Researcher: The target is a polyketide cyclase / dehydrase and lipid transport protein from Halobacteria, possibly one domain of it: MHTVSSTRTIDTPVATVWNTIDDFGNVYRFHPDLEHSENINDAVTGEGAQRQCDFYDGGTIREEVVESVPEQRQVTNVFDLGSFPLKEMVGGFDLKPLDENSTEVTFTMSFVPKYGPVGWLMAKVMMNGQFRDIAEGILAGLDTHLQTGEVVGPDGNPEMEDAAPSARAA

The starting binder is a nanobody: QVQLQESGGGLVQPGGSLRLSCIASGRFIKRFRIGWFRQVPGKERTFVSGIGTGRNSPYYVNSVKGRFTISRDRAKNTVYLQMNSLKPEDTAVYYCAATNLSDGLTYWGQGTQVTVSS

Modelled complex:
């Protein structure tokens, strides 16, 4: 089991950060690697909610909320990894209010690779770095989405072509 | 389809310097972690250094730490390996590599020869 994490301070109240994360089927709006996402069962929030995520590079995963503590913690298990070279993957948000207008957000990814001992060294060196970069990108995308209201594209910028400088929205 | 093209190899004396370049292209290449590997004839490719998209992601094997510096120009989709204080043991073909996590494929450049000798 490998674990990577990233932490970012976001100038947004914890309730607003939570409501964005808790809107489970709309994760593509802030996750820069996702082209689309959608709810796939009747539970649209909280434990047992399931979503499908479609990556720009053609990958697809399905995942379920396995822990939901409002304004504090969401843990998701990826129960359908598609073509990813993984046996297991779990993602989690942890929220810590710093003041009424600011939240410390930590995103943690835990995973088990599929490969054997011979391929392990190369994949370990590159895969941990890639997952750390993904975690950082998710938090930067969340921050951008919360500050601009725009859907975040694959380069981490808002999808709108004329939105090169991000606007702070109240 | 990811494509990688290395350049900057050559012949250099011990103690000298070279700068390798890797021009990367592909639809989502800015999100990929890119690394340098090297291969001595008759041996497997070994990792040298890697860099990601985040602000603090350079990584080096111990044998090159302090002598090599990896950097990334995101505007040009180019990764550089500045190699200083070169030793004969650094002689190898250097390959640029990128890994697509969602399908598990590794993409390789063609390689560039680095030779360190008197």
């Amino acid at each position: 089991m490998h674990t990577v994490s990233s932490t970012r301070t976001i100038d947004t109240p914890v309730a607003t950060v939570w409501n964005t994360i808790d809107d489970f089927g709309n994760v593509y709006r802030f996750h820069p690697d996702l082209e689309h996402s959608e709810n796939i069962n009747d539970a649209v929030t909280g434990e047992g909610a399931q979503r499908q995520c479609d990556f720009y590079d053609g990958g697809t995963i399905r995942e379920e909320v396995v822990e939901s503590v409002p304004e504090q913690r969401q843990v998701t298990n990826v129960f359908d990894l598609g073509s990813f070279p993984l046996k297991e993957m779990v993602g989690g948000f942890d929220l810590k209010p710093l003041d009424e207008n600011s939240t410390e957000v930590t995103f943690t990814m835990s995973f088990v690779p599929k490969y054997g001992p011979v391929g392990w060294l190369m994949a370990k060196v590159m895969m941990n770095g890639q997952f750390r970069d993904i975690a950082e990108g998710i938090l930067a995308g969340l921050d951008t989405h919360l500050q601009t209201g725009e859907v975040v594209g694959p380069d981490g910028n808002p999808e709108m072509e004329d939105a090169a400088p991000s606007a702070r929205a109240a | 389809q990811v494509q990688l093209q290395e350049s900057g190899g050559g012949l250099v004396q011990p103690g000298g310097s070279l700068r390798l370049s890797c021009i990367a292209s592909g639809r989502f290449i800015k999100r990929f972690r890119i690394g340098w590997f090297r291969q001595v004839p008759g041996k497997e490719r070994t990792f040298v250094s890697g860099i990601g998209t985040g602000r603090n992601s350079p990584y080096y094997v111990n044998s090159v730490k302090g002598r090599f510096t990896i950097s990334r120009d995101r505007a040009k989709n180019t990764v550089y390996l500045q190699m200083n204080s070169l030793k004969p043991e650094d002689t190898a073909v250097y390959y640029c590599a990128a890994t697509n996590l969602s399908d598990g494929l590794t993409y390789w450049g063609q390689g560039t020869q680095v030779t360190v000798s008197s």

Both are numbered sequentially, without antibody numbering. How does the binder sit?

Modeller: It has no reliable predicted pose. Every structure and binding outcome here is a computational estimate, not a measurement.

Researcher: Then T53 in CDR2 and T99 in CDR3 have no assignable contacts. Tell me if T53S/T99L compromises binding.

Modeller: It doesn't; predicted binding strengthens, and this becomes the baseline. The S53 backbone hydrogen-bonds to target D133, and L99 rests against target M127. Leucine plausibly suits that nonpolar neighbour, but neither edit can be credited alone.

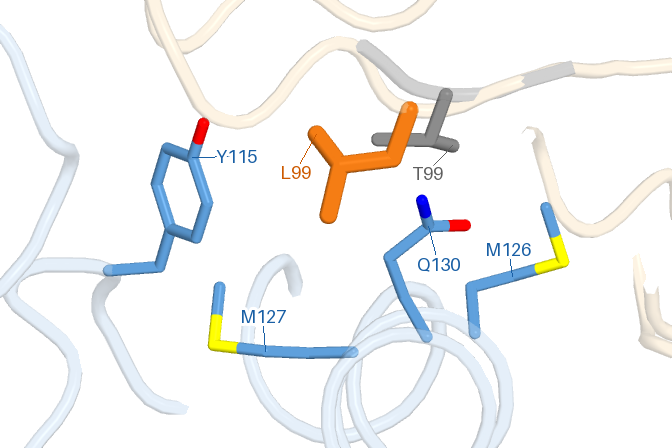
T99L beside target M126, M127 and Q130, with the old side chain gray, the new one orange and target residues blue. Throughout, dashed lines are the polar contacts of just the one model drawn; the description keeps to bonds found in a majority of the models.

Researcher: G52 in CDR2 grazes target D133. What happens to affinity with G52T?

Modeller: Predicted affinity falls sharply, and the baseline stays. The mutant has no dependable pose; perhaps the present arrangement leaves no room for a branched side chain.

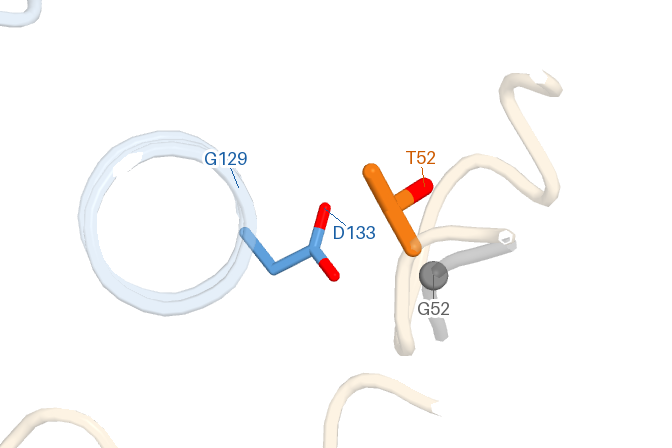
G52T laid onto the earlier pose, near target G129 and D133.

Researcher: Nearby G54 has no consistent target contact. How would you describe the impact of G54S?

Modeller: Negative, the predictions suggest. Serine finds no steady partner either, and the pose shifts, with binder R31 gaining a hydrogen bond to the target's P154 backbone. The loop may need glycine's flexibility.

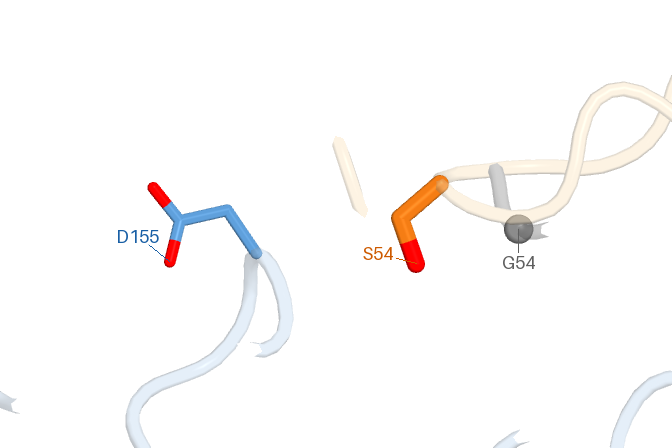
G54S near target D155, with the old binder laid onto the new pose.

Researcher: N56 in CDR2 brushes target D133 and E136. Does N56R reduce binding?

Modeller: Yes, predicted binding drops. Arginine forms a salt bridge with target E136, and binder R55 escapes the like charge of target R8. However, binder S53 loses its backbone bond to target D133, which may outweigh both gains.

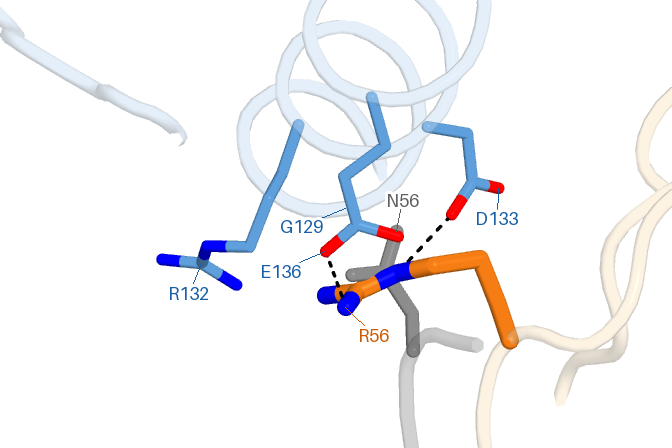
N56R beside target R132, D133 and E136.

Researcher: G35 in CDR1 skims target M126, while L105 in CDR3 has no regular partner. Tell me if G35L/L105I compromises binding.

Modeller: Yes, severely, in the prediction. No trustworthy pose remains. Leucine might crowd the space glycine leaves, though the edits aren't separated.

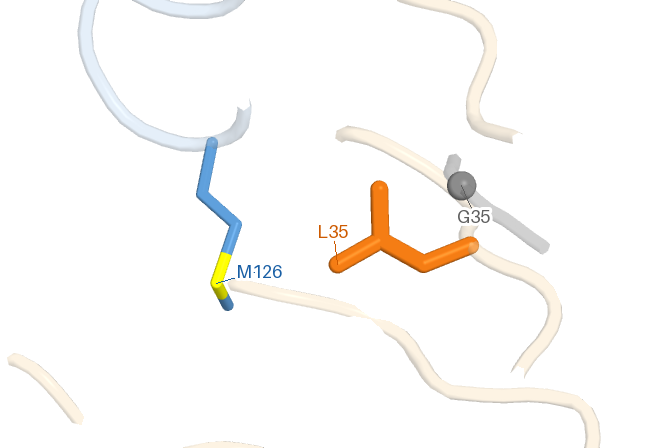
G35L beside target M126.

Researcher: In CDR1, R31 lies against target P32 and P154 and pairs with target D33. Binder R33 contacts target G129 and Q130, bonds to the latter through its backbone, and salt-bridges target D133. What does R31T/R33D do to affinity?

Modeller: Computed affinity plunges, and the pose becomes uncertain. Removing both positive charges and adding a negative one probably suits this acidic surface poorly.

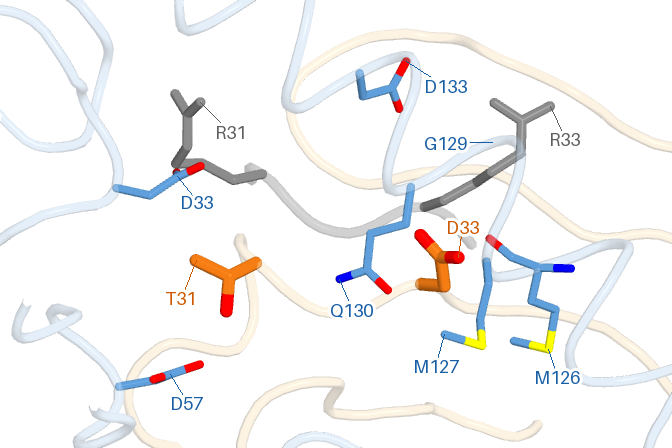
R31T/R33D with target D33, Q130 and D133.

Researcher: R55 in CDR2 sits near target R8, and L101 in CDR3 nestles among target F84, M127, Q130 and F131. What is the impact of R55K/L101K?

Modeller: Strongly negative, as modelled, with no settled pose. R55K keeps its charge, so the likelier cause is burying lysine in a largely hydrophobic patch.

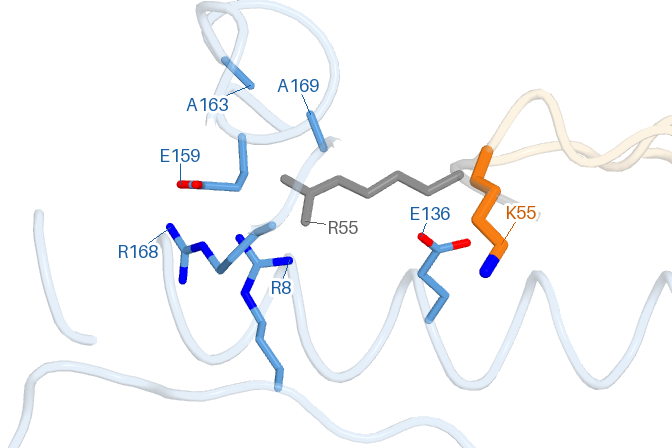
R55K laid onto the earlier pose, near target R8, E136 and E159.

Researcher: I34 in CDR1 only grazes target M126, and L101 occupies that same patch. Does I34D/L101F reduce binding?

Modeller: Yes, expected binding is far weaker, and the binder can't be placed reliably. Aspartate may disrupt a normally inward-facing position, or phenylalanine may be too bulky.

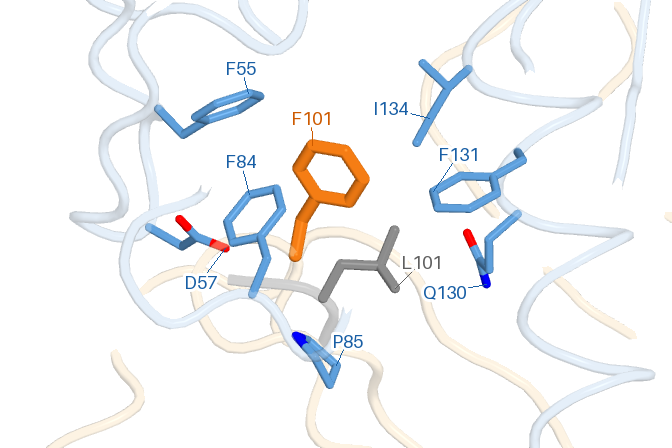
L101F among target F55, F84, P85 and F131.

Researcher: Binder R33 still engages target G129, Q130 and D133, while D103 in CDR3 just reaches target S83. Tell me if R33P/D103Q compromises binding.

Modeller: It doesn't; predicted binding improves, giving a new baseline. The pose shifts: P33 meets target Q130, and Q103 lies against target D57 and G58. Binder F32 reaches target D57 and binder S53 hydrogen-bonds to target Q130, while binder F37 and L99 leave target M126 and M127, respectively. Neutral glutamine may approach the acidic loop more easily, but the gain belongs to the pair.

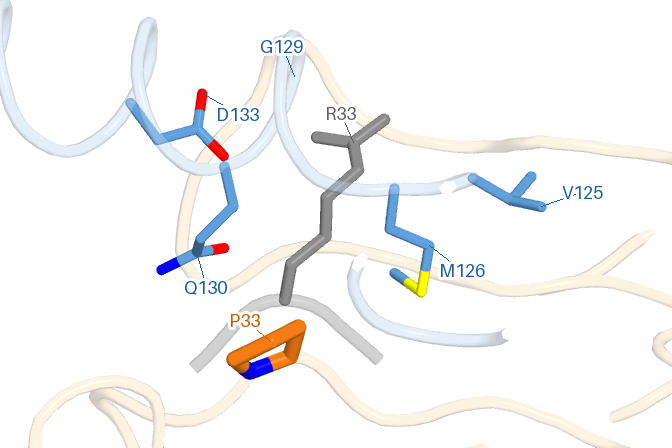
R33P beside target G129, Q130 and D133.

Researcher: N100 in CDR3 touches target D57 and hydrogen-bonds to its backbone. What happens to affinity with N100S?

Modeller: Modelled affinity rises, and the edit is kept. Serine hydrogen-bonds to target D57, and binder Q103 takes up a bond to that residue's backbone, although binder R31 and L101 lose contacts with target Q130. The smaller side chain may let the loops fit more closely.

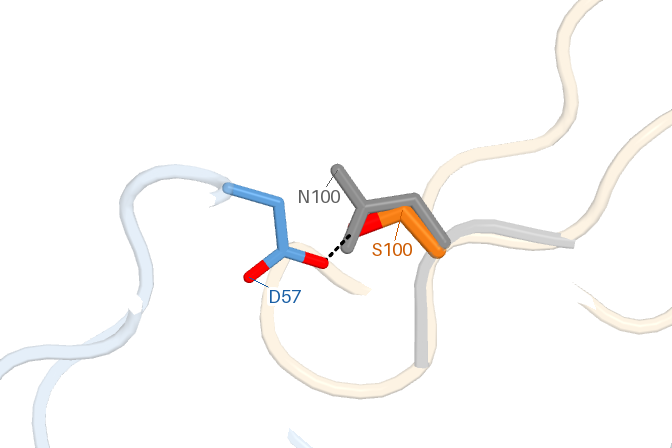
N100S beside target D57.

Researcher: The binder's G54 backbone bonds to target D133. S102 in CDR3 touches target F55 and F84 and hydrogen-bonds to target D57 and the G59 backbone. How would you describe G54N/S102N?

Modeller: Unfavorable, by prediction. N54 contacts target D133 and bonds to its backbone, but binder S53 loses its bond to that aspartate. N102 keeps most of serine's partners but loses target G59. Both sites may prefer small residues, consistent with G54S.

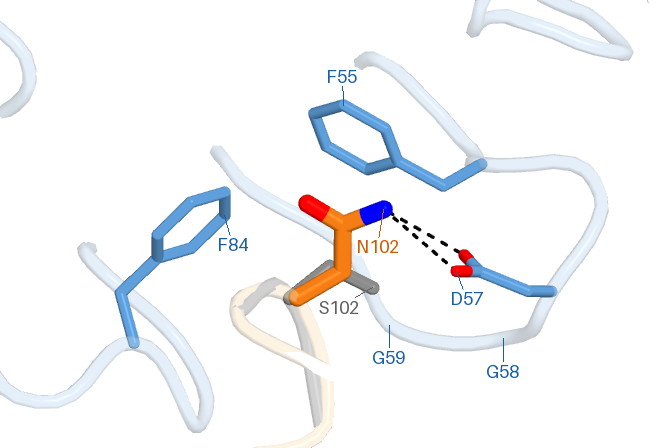
S102N among target F55, D57, G59 and F84.

Researcher: F28 in CDR1 rests on target Y56 and P154, and binder S53 bonds to target Q130 and D133. Does F28D/S53R reduce binding?

Modeller: Yes, computed binding declines. R53 forms salt bridges with target D33 and E159, but serine's hydrogen bonds disappear, D28 scarcely reaches the ring's former partners, and binder Y59 leaves target M126. The new charge pairs apparently can't repay those losses.

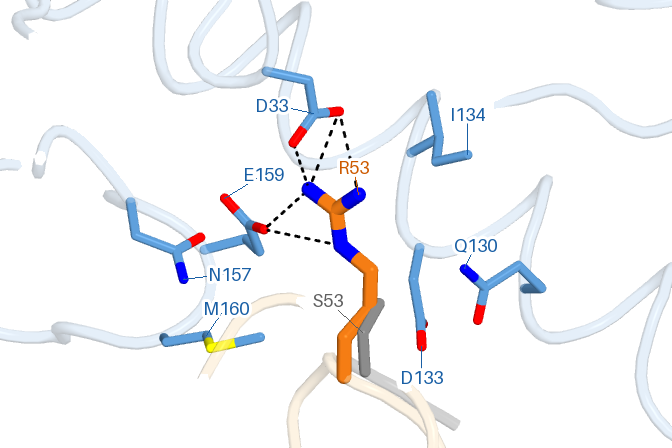
S53R among target D33, D133, E159 and M160.

Researcher: F32 in CDR1 leans on target D57. Tell me if F32P compromises binding.

Modeller: Yes, predicted binding weakens. Proline makes no lasting contact. Binder K30 gains target P154, but binder R31, F47 and S53 lose interactions with target D33, M122 and D133, respectively, suggesting a distortion that spreads beyond the loop.

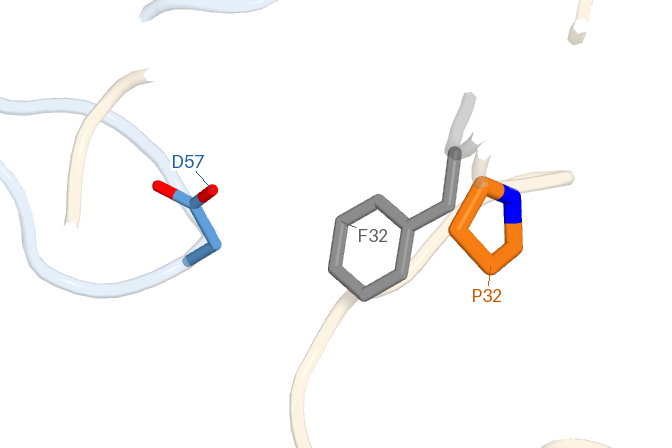
F32P beside target D57.

Researcher: In CDR2, I51 lightly touches target M126, and R55 now skims target D133 and E159. What happens to affinity with I51A/R55Y?

Modeller: Expected affinity holds about steady, and the baseline stays. A51 and Y55 remain marginal contacts, which may explain the tolerance.

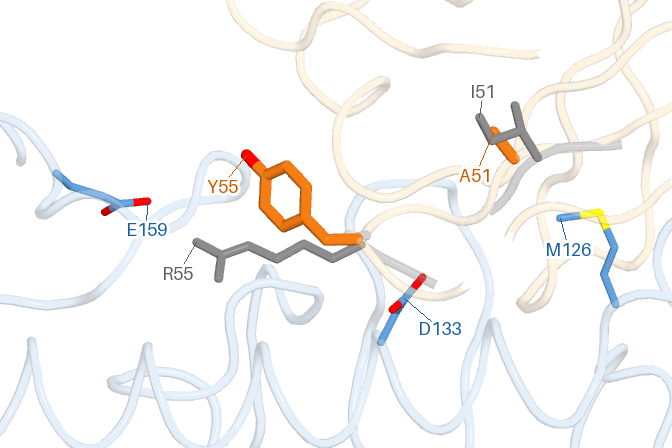
I51A/R55Y with target M126, D133 and E159.

Researcher: Binder G52 now grazes target M126, Q130 and D133. How would you describe the impact of G52T on this baseline?

Modeller: Strongly positive, as predicted, and it is carried forward. Threonine fits against target G129 and Q130 and hydrogen-bonds to target D133, which loses its bond to binder S53. Binder R55 gains a salt bridge with target E136. This edit fares badly on the earlier baseline, so the intervening edits and shifted pose probably make room for it.

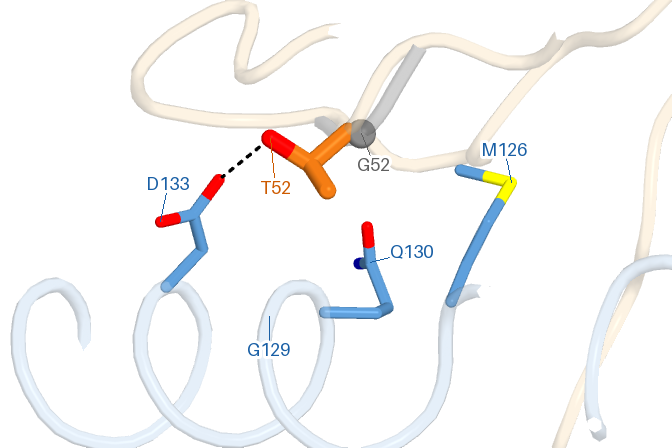
G52T among target M126, G129, Q130 and D133.

Researcher: Binder P33 touches target Q130, and binder S100 bonds to target D57. Does P33I/S100Y reduce binding?

Modeller: Yes, modelled binding falls steeply. I33 adds contacts with target M122 and M126, but Y100 meets target D57 without the hydrogen bond, and binder S102 and Q103 lose interactions with target G59 and G58. Tyrosine may wedge the loops apart, though isoleucine could contribute.

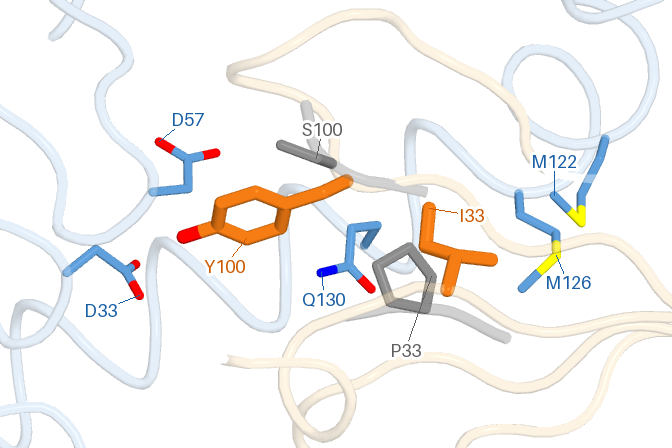
P33I/S100Y with target D57, M122, M126 and Q130.

Researcher: Which design comes out best?

Modeller: The one carrying R33P/G52T/T53S/T99L/N100S/D103Q, with a confidently modelled interface and far better predicted binding than the start: QVQLQESGGGLVQPGGSLRLSCIASGRFIKRFPIGWFRQVPGKERTFVSGITSGRNSPYYVNSVKGRFTISRDRAKNTVYLQMNSLKPEDTAVYYCAALSLSQGLTYWGQGTQVTVSS

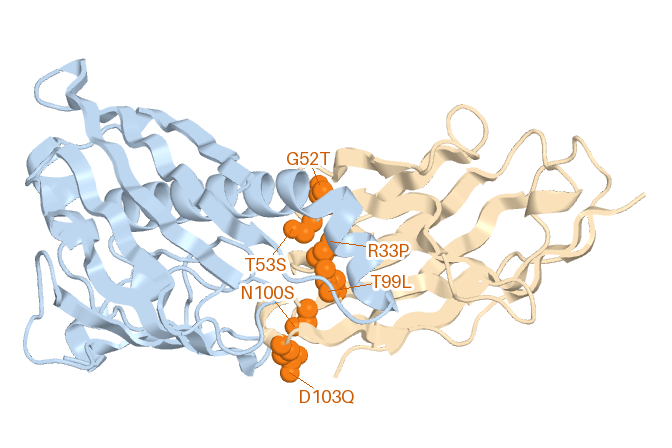
The final complex, with the target pale blue, the binder pale orange and side chains differing from the start as orange spheres.

Researcher: What does this target want from a binder?

Modeller: The predictions favor small hydrogen-bonding residues at two sites: binder T52, S53 and the G54 backbone against target Q130 and D133, and binder S100 and S102, supported by Q103, around target D57. T52 helps only in the later setting, which includes binder P33.

They also favor hydrophobic cover: binder L101 on target F84, P85 and F131, binder F28 on target Y56 and P154, and binder F37, F47, Y59, L99 and W108 along the target's helical stretch from V118 to M126. Binder F32 is worth keeping, and binder R31 and R55 pair with target D33 and E136.

They disfavor replacing G54 or putting proline at 32. Judging from paired edits, they also disfavor acids in CDR1, charge at 101 and bulk at 100 to 102. An extra salt bridge seems a poor trade when it costs existing hydrogen bonds.